The target is guanosine-3',5'-bis(diphosphate) 3'-pyrophosphohydrolase MESH1.

Target sequence: MASLDFLKSLQFAAQKHSKQRRKDPDSTPYVNHLINVSTILAEAGIRDEGVLMAAVLHDVVEDTDTTFVDLEDLFGVDVSSLVRELTDDKTLAKEERKRLQIENAARSTRRARFIKLADKLDNLRDLQINKPRGWTEERREEYFVWAKQVVDNMRGTNAKLEAQLDEIFAKRNLL

Starting minibinder: MSDSESEEEEEEEEEKEEKKEIKKLIKKIMKKIKKGDEYAKKESKKKSPEYKKKMKRWEKQLLKKIKKILSILSDDYEEEQ

The two are predicted to dock like this:
Amino acid sequence: MASLDFLKSLQFAAQKHSKQRRKDPDSTPYVNHLINVSTILAEAGIRDEGVLMAAVLHDVVEDTDTTFVDLEDLFGVDVSSLVRELTDDKTLAKEERKRLQIENAARSTRRARFIKLADKLDNLRDLQINKPRGWTEERREEYFVWAKQVVDNMRGTNAKLEAQLDEIFAKRNLL
Amino acid sequence: MSDSESEEEEEEEEEKEEKKEIKKLIKKIMKKIKKGDEYAKKESKKKSPEYKKKMKRWEKQLLKKIKKILSILSDDYEEEQ
């Protein structure tokens, strides 16, 4: 049952991220980002249950003690495979991970690209309104530039998602 | 009772149970999110009614987003042309 499977994935993510907060001034619970990403996808016409589930689960391996084996057991190989495409290698330095996000975007499956675009859109929307704790304005601007580099490697994926991202890039004088 | 009527009653009962389970899961999810928020809420009790109002608005918006996703995953969802 699609609705129940999605809610079970959200319940799991809410549990795993229960103490995690965004770096915005209000310290918004992390699960809000996960729900926003899924909402962006749904509003863009993405009805793929696996994509919507992977969107709420996309950081559980990266940020918690959850393994890909756990995800496969709980949610199946399809969802686990999508989350694997969305998970950075935390053994690498931060700058190497950022470079690989640009490179890997071009090699991502279309389904993973939906989630990557929606993830960037939610993060950039927040960044327009809020300056994360401890960030300089220079770091904030560098994030917009880097995010555009990632998005540019996924062009032709979904017109609605790309148009919304381009509205932000235009405001930042990056088009 | 005809086989047709019996099947319709079984389908209605199954839909009723599914909606009941969905409501139960949403309630558990919102409860978990609110408990994770109790740490900040404890601090916000020392703060303005404006902060409390903001947090209630946030919770309402979150629930609306969850319901929208469930609507799209429903078999009754139809795309606009």

All structures and outcomes here are computed by a model, and none is measured in the lab.

What happens when the binder's first helix takes the swap G36Q?

Prediction: Predicted binding is unchanged. Glutamine keeps glycine's backbone hydrogen bond to target R21, adds one to the backbone of A14, and rests against S18 and P29. The extra contacts bring no clear benefit, so the starting design remains the current lead.

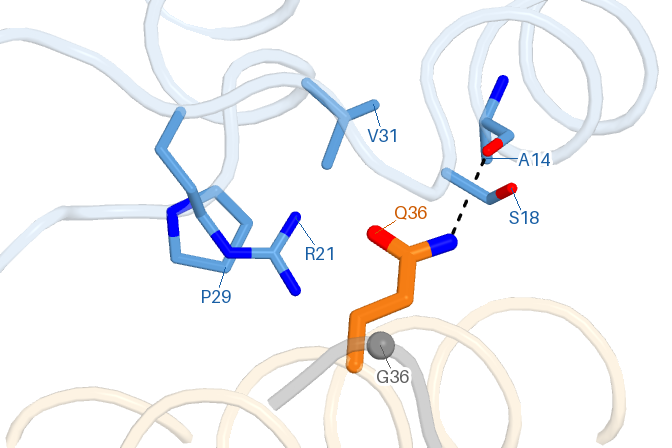
G36Q near target A14, S18, R21 and P29, with the old residue gray, the new one orange and the target's residues blue. The close-ups each come from a single predicted structure, whose polar contacts are dashed; the text follows the consensus of the predictions, so the two can differ.

What about E21H, also in the first helix?

Prediction: This variant is predicted to bind more weakly. The glutamate lies against target L4. With histidine there, the model cannot place the binder reliably, so the cause remains unclear.

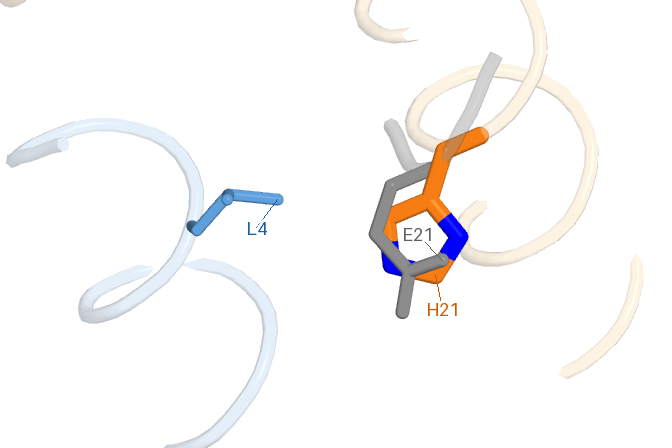
E21H beside target L4.

How do K65A, I69M and L70F fare together in the second helix?

Prediction: The predicted loss is large. In the current lead, binder K65 touches target I35 and hydrogen-bonds to N36, I69 sits against target F6, S38 and T39, and L70 meets target S3 and L7. Shortening one side chain while reshaping the others may spoil this fit, but the variant's position is too uncertain to tell.

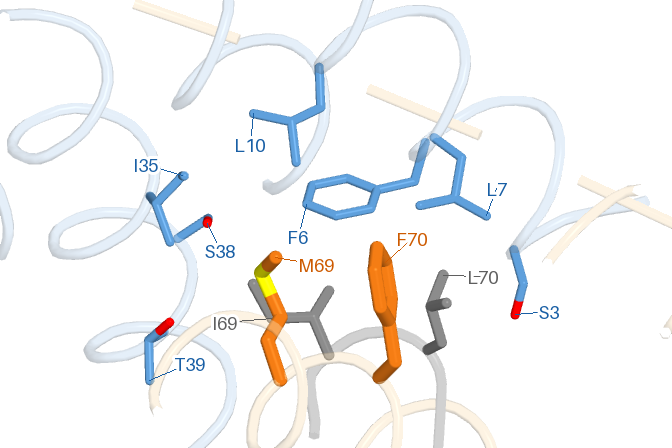
I69M and L70F near target S3, F6, L7, S38 and T39.

What if the swaps are K65M, L70A and Y77E?

Prediction: Predicted binding is sharply reduced. No dependable complex emerges, leaving only chemical inference. Methionine cannot donate lysine's hydrogen bond to target N36, alanine offers target L7 less surface, and glutamate removes the ring that lies against target R47.

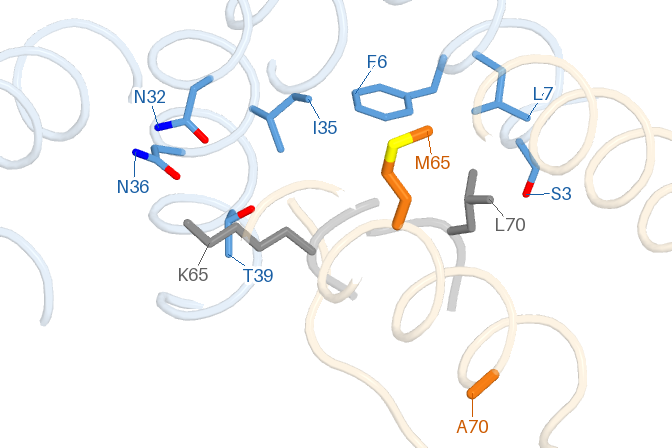
K65M and L70A laid onto the earlier design's pose, near target S3, L7, I35 and N36.

What does Y77R do in the binder's tail?

Prediction: It leaves predicted binding about the same. Tyrosine leans on target R47, whereas arginine only grazes it, suggesting that this contact contributes little. The current lead keeps Y77.

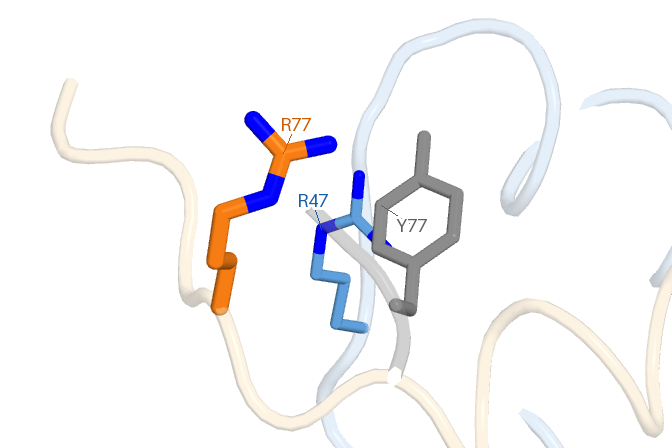
Y77R beside target R47, with the old binder laid onto the new pose.

How does the first helix respond to I22E?

Prediction: Predicted binding is improved, and this variant becomes the current lead. Isoleucine contacts target L4 and L7. Glutamate keeps both contacts and adds a hydrogen bond to target S3. It seems to suit this mixed surface, with a carbon stem for the leucines and a polar tip for the serine.

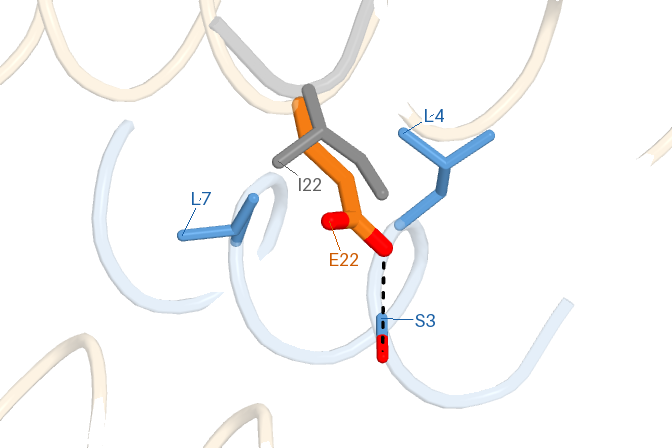
I22E next to target S3, L4 and L7.

And E22D at the same position?

Prediction: The variant is predicted to bind far more weakly. Aspartate has the same charge but is one carbon shorter, and may fail to span target S3, L4 and L7 as glutamate does. That reading is tentative because the binder's placement becomes uncertain.

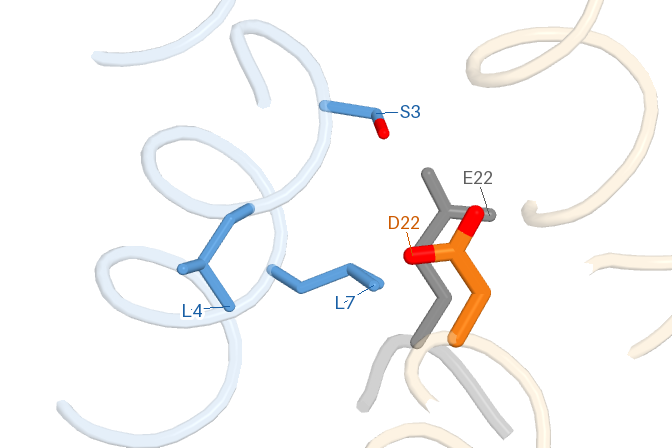
E22D next to target S3, L4 and L7.

What comes of I66V in the second helix?

Prediction: The result is a predicted loss. Isoleucine reaches target L10 and I35, while the smaller valine reaches only I35. The missing carbon probably leaves this hydrophobic patch less well filled.

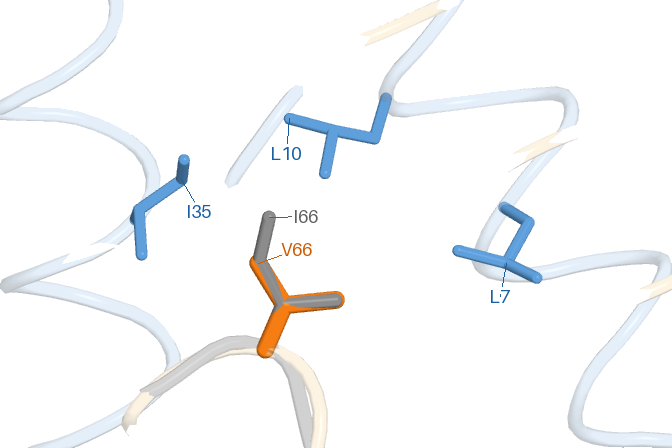
I66V near target L10 and I35.

What about I29M in the first helix?

Prediction: Predicted binding is greatly reduced. Methionine retains isoleucine's contacts with target L7 and L10 but gives up Q11, and binder K32 parts from target A14. A branched side chain may seat the helix better than a long, flexible one.

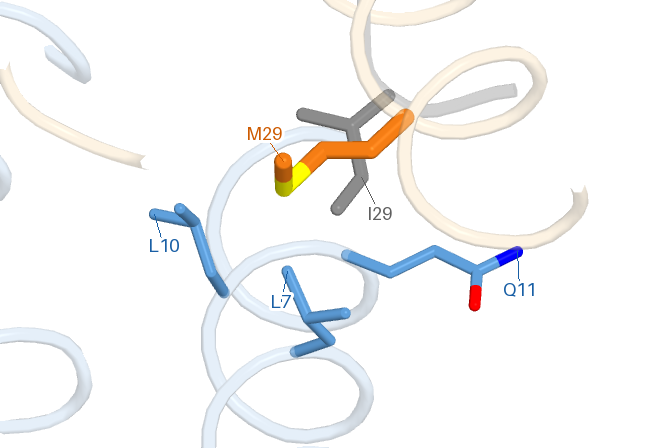
I29M among target L7, L10 and Q11.

How do K47G, in the connecting loop, and W58K, in the second helix, fare together?

Prediction: The pair gives a predicted gain, and both swaps join the current lead. Tryptophan rests on target T28 and P29, whereas lysine hydrogen-bonds to T28. Binder Y39 and A40 now meet target R21, and binder Y51 bonds to the backbone of target D26. Position 47 has no lasting target contact either way, though glycine could let the loop adjust. Neither swap can be credited separately.

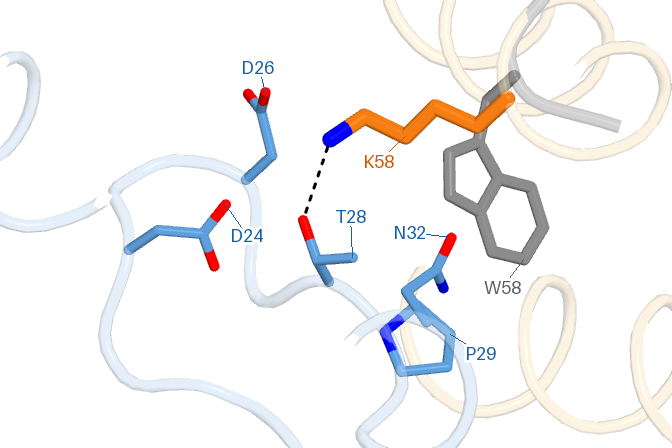
W58K near target D26, T28 and P29.

What happens with K32I and A40L in the first helix?

Prediction: Predicted binding is reduced. Lysine touches target A14 and Q15, but isoleucine keeps only A14. Leucine adds target S27 to alanine's contact with R21, while binder Y39 loses touch with that arginine.

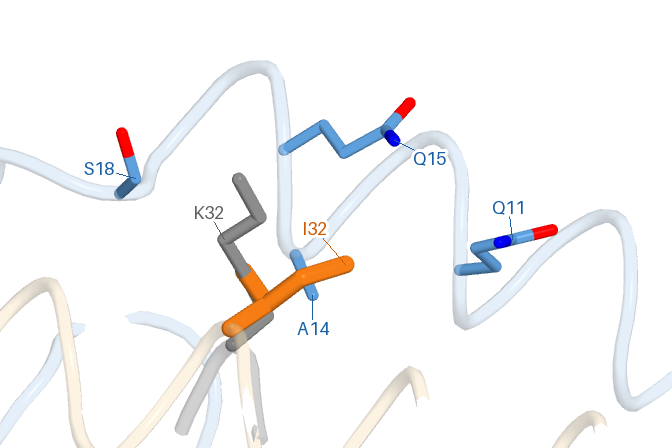
K32I beside target A14 and Q15.

What if I29M is paired with L73V?

Prediction: There is a large predicted loss. Methionine keeps target L10 but loses L7 and Q11. In the second helix, leucine nestles against target F6, E49 and L52, whereas valine hardly reaches the surface. I29M already fares badly alone, so valine's share is unknown.

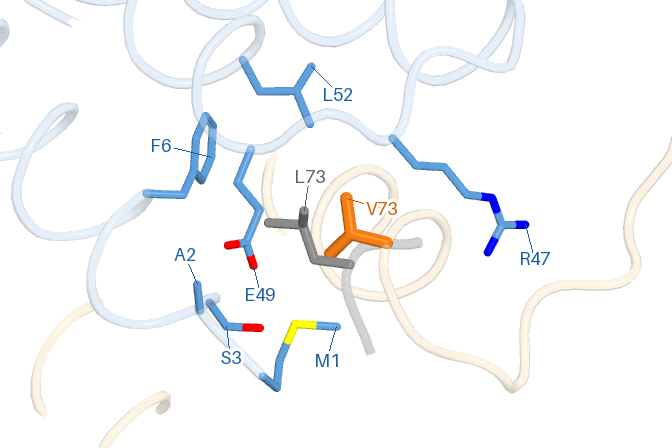
L73V near target F6, R47, E49 and L52.

How about E22K, Y39L and K46E together?

Prediction: This combination is predicted to bind more weakly. Lysine at 22 keeps target L4 and L7 but loses S3. Tyrosine at 39 lies against target K19 and R21, while leucine merely brushes R21. K46E removes a hydrogen bond to the backbone of target P25. Any of these losses could matter.

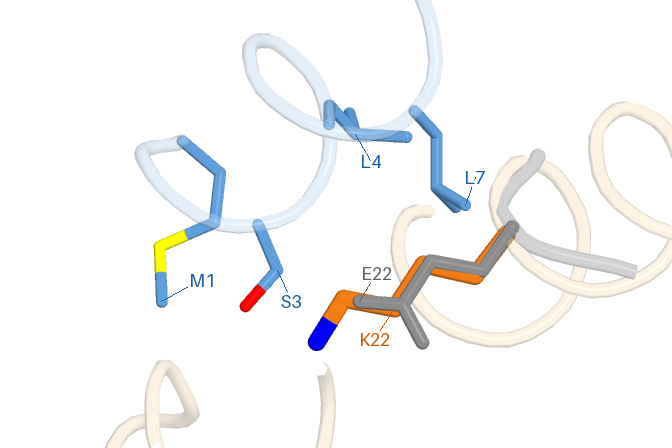
E22K next to target S3, L4 and L7.

What do I69P and D76L do?

Prediction: Predicted binding is steeply reduced. The variant cannot be positioned with confidence, but chemistry suggests reasons. Proline tends to disrupt helices, here where isoleucine meets target F6, S38 and T39. Leucine cannot form aspartate's salt bridge with target R47.

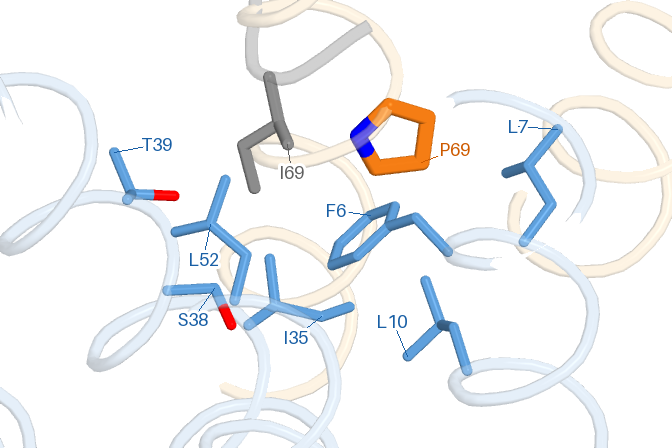
I69P laid onto the earlier design's pose, near target F6, S38 and T39.

What does A40L do by itself?

Prediction: It brings a predicted loss. Leucine again touches target S27 as well as R21, and binder Y39 again loses target R21. The larger side chain may crowd this target loop, which could also explain the earlier result with K32I.

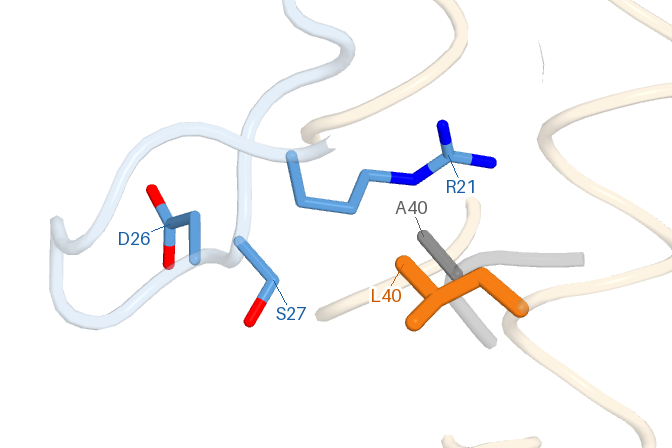
A40L beside target R21, D26 and S27.

How does L25E fare in the first helix?

Prediction: Predicted binding is reduced. Both side chains touch target L7, but a charged group is probably a poorer neighbor for that leucine. Binder E22 also loses its packing against target S3.

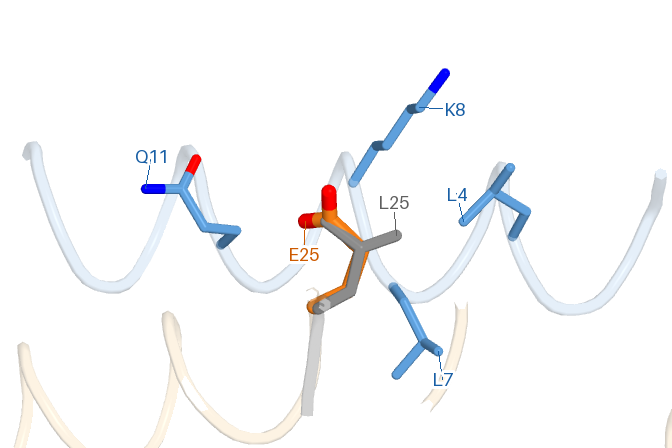
L25E near target L4, L7, K8 and Q11.

What comes of combining E21A, G36Q and I72V?

Prediction: The variant is predicted to bind more tightly and becomes the current lead. Alanine preserves the contact with target L4. Glutamine again adds a hydrogen bond to the backbone of target A14 and touches S18 and P29. Valine keeps target A42 and R47 and gains a backbone hydrogen bond to R47, while binder L25 extends to target K8 and Q11. G36Q alone is neutral in the starting design, so the benefit may come from its companions or the changed context.

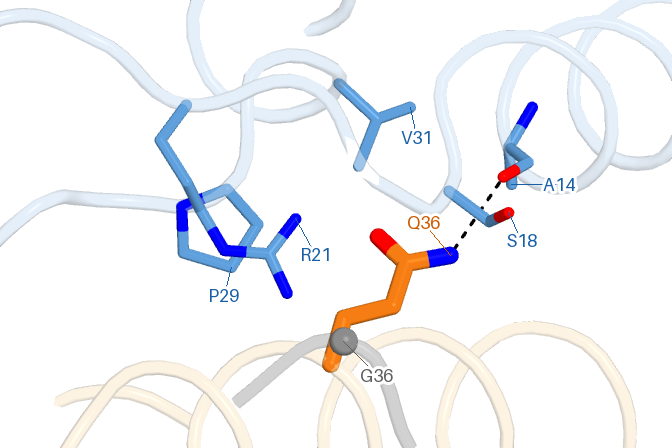
G36Q among target A14, S18, R21 and P29.

What about E18Q with K32I?

Prediction: Predicted binding is essentially unchanged, and the current lead stays. Glutamine keeps target M1 but loses L4, while isoleucine holds target A14 and adds Q15. Binder E22 loses its hydrogen bond to target S3, so that bond alone may not explain glutamate's value.

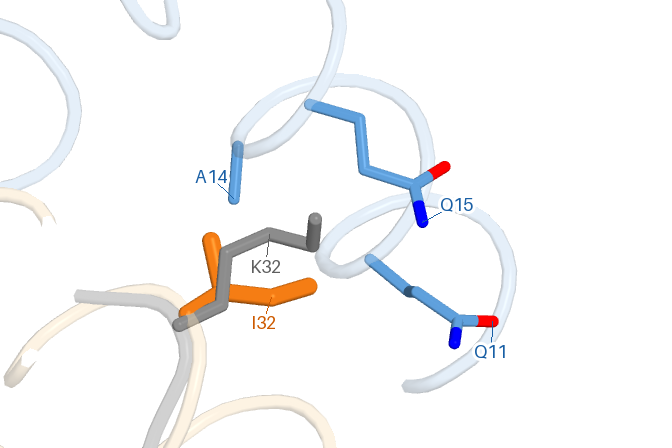
K32I beside target Q11, A14 and Q15.

The best design overall carries E21A, I22E, G36Q, K47G, W58K and I72V. It is predicted to bind far more tightly than the start, with a confidently modelled interface.

Final sequence: MSDSESEEEEEEEEEKEEKKAEKKLIKKIMKKIKKQDEYAKKESKKGSPEYKKKMKRKEKQLLKKIKKILSVLSDDYEEEQ

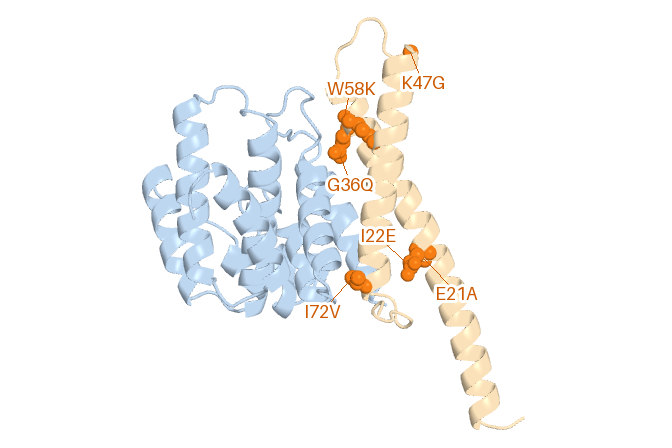
The final complex, with the target pale blue, the binder pale orange and side chains that differ from the start as orange spheres.

For MESH1, the predictions favor a core of branched hydrophobic side chains. Binder L25, I29 and I66 cover the surface around target L7 and L10, and adding charge at 25, methionine at 29 or a shorter side chain at 66 each reduces predicted binding. Binder I69, L70 and L73 continue this core over target F6, L7 and L52 and appear worth keeping, though they are changed only in combinations.

At the edges, the predictions favor glutamate at binder position 22, beside target S3, and alanine over leucine at 40, beside target R21. Binder G47 and K58 are favored as a pair, and A21, Q36 and V72 as a group, with the long polar side chains offering hydrogen bonds to target T28 and A14. Binder positions 18, 32 and 77 look more tolerant. Beyond preserving the core, the predictions argue against histidine at 21, aspartate at 22 and, probably, proline within the second helix.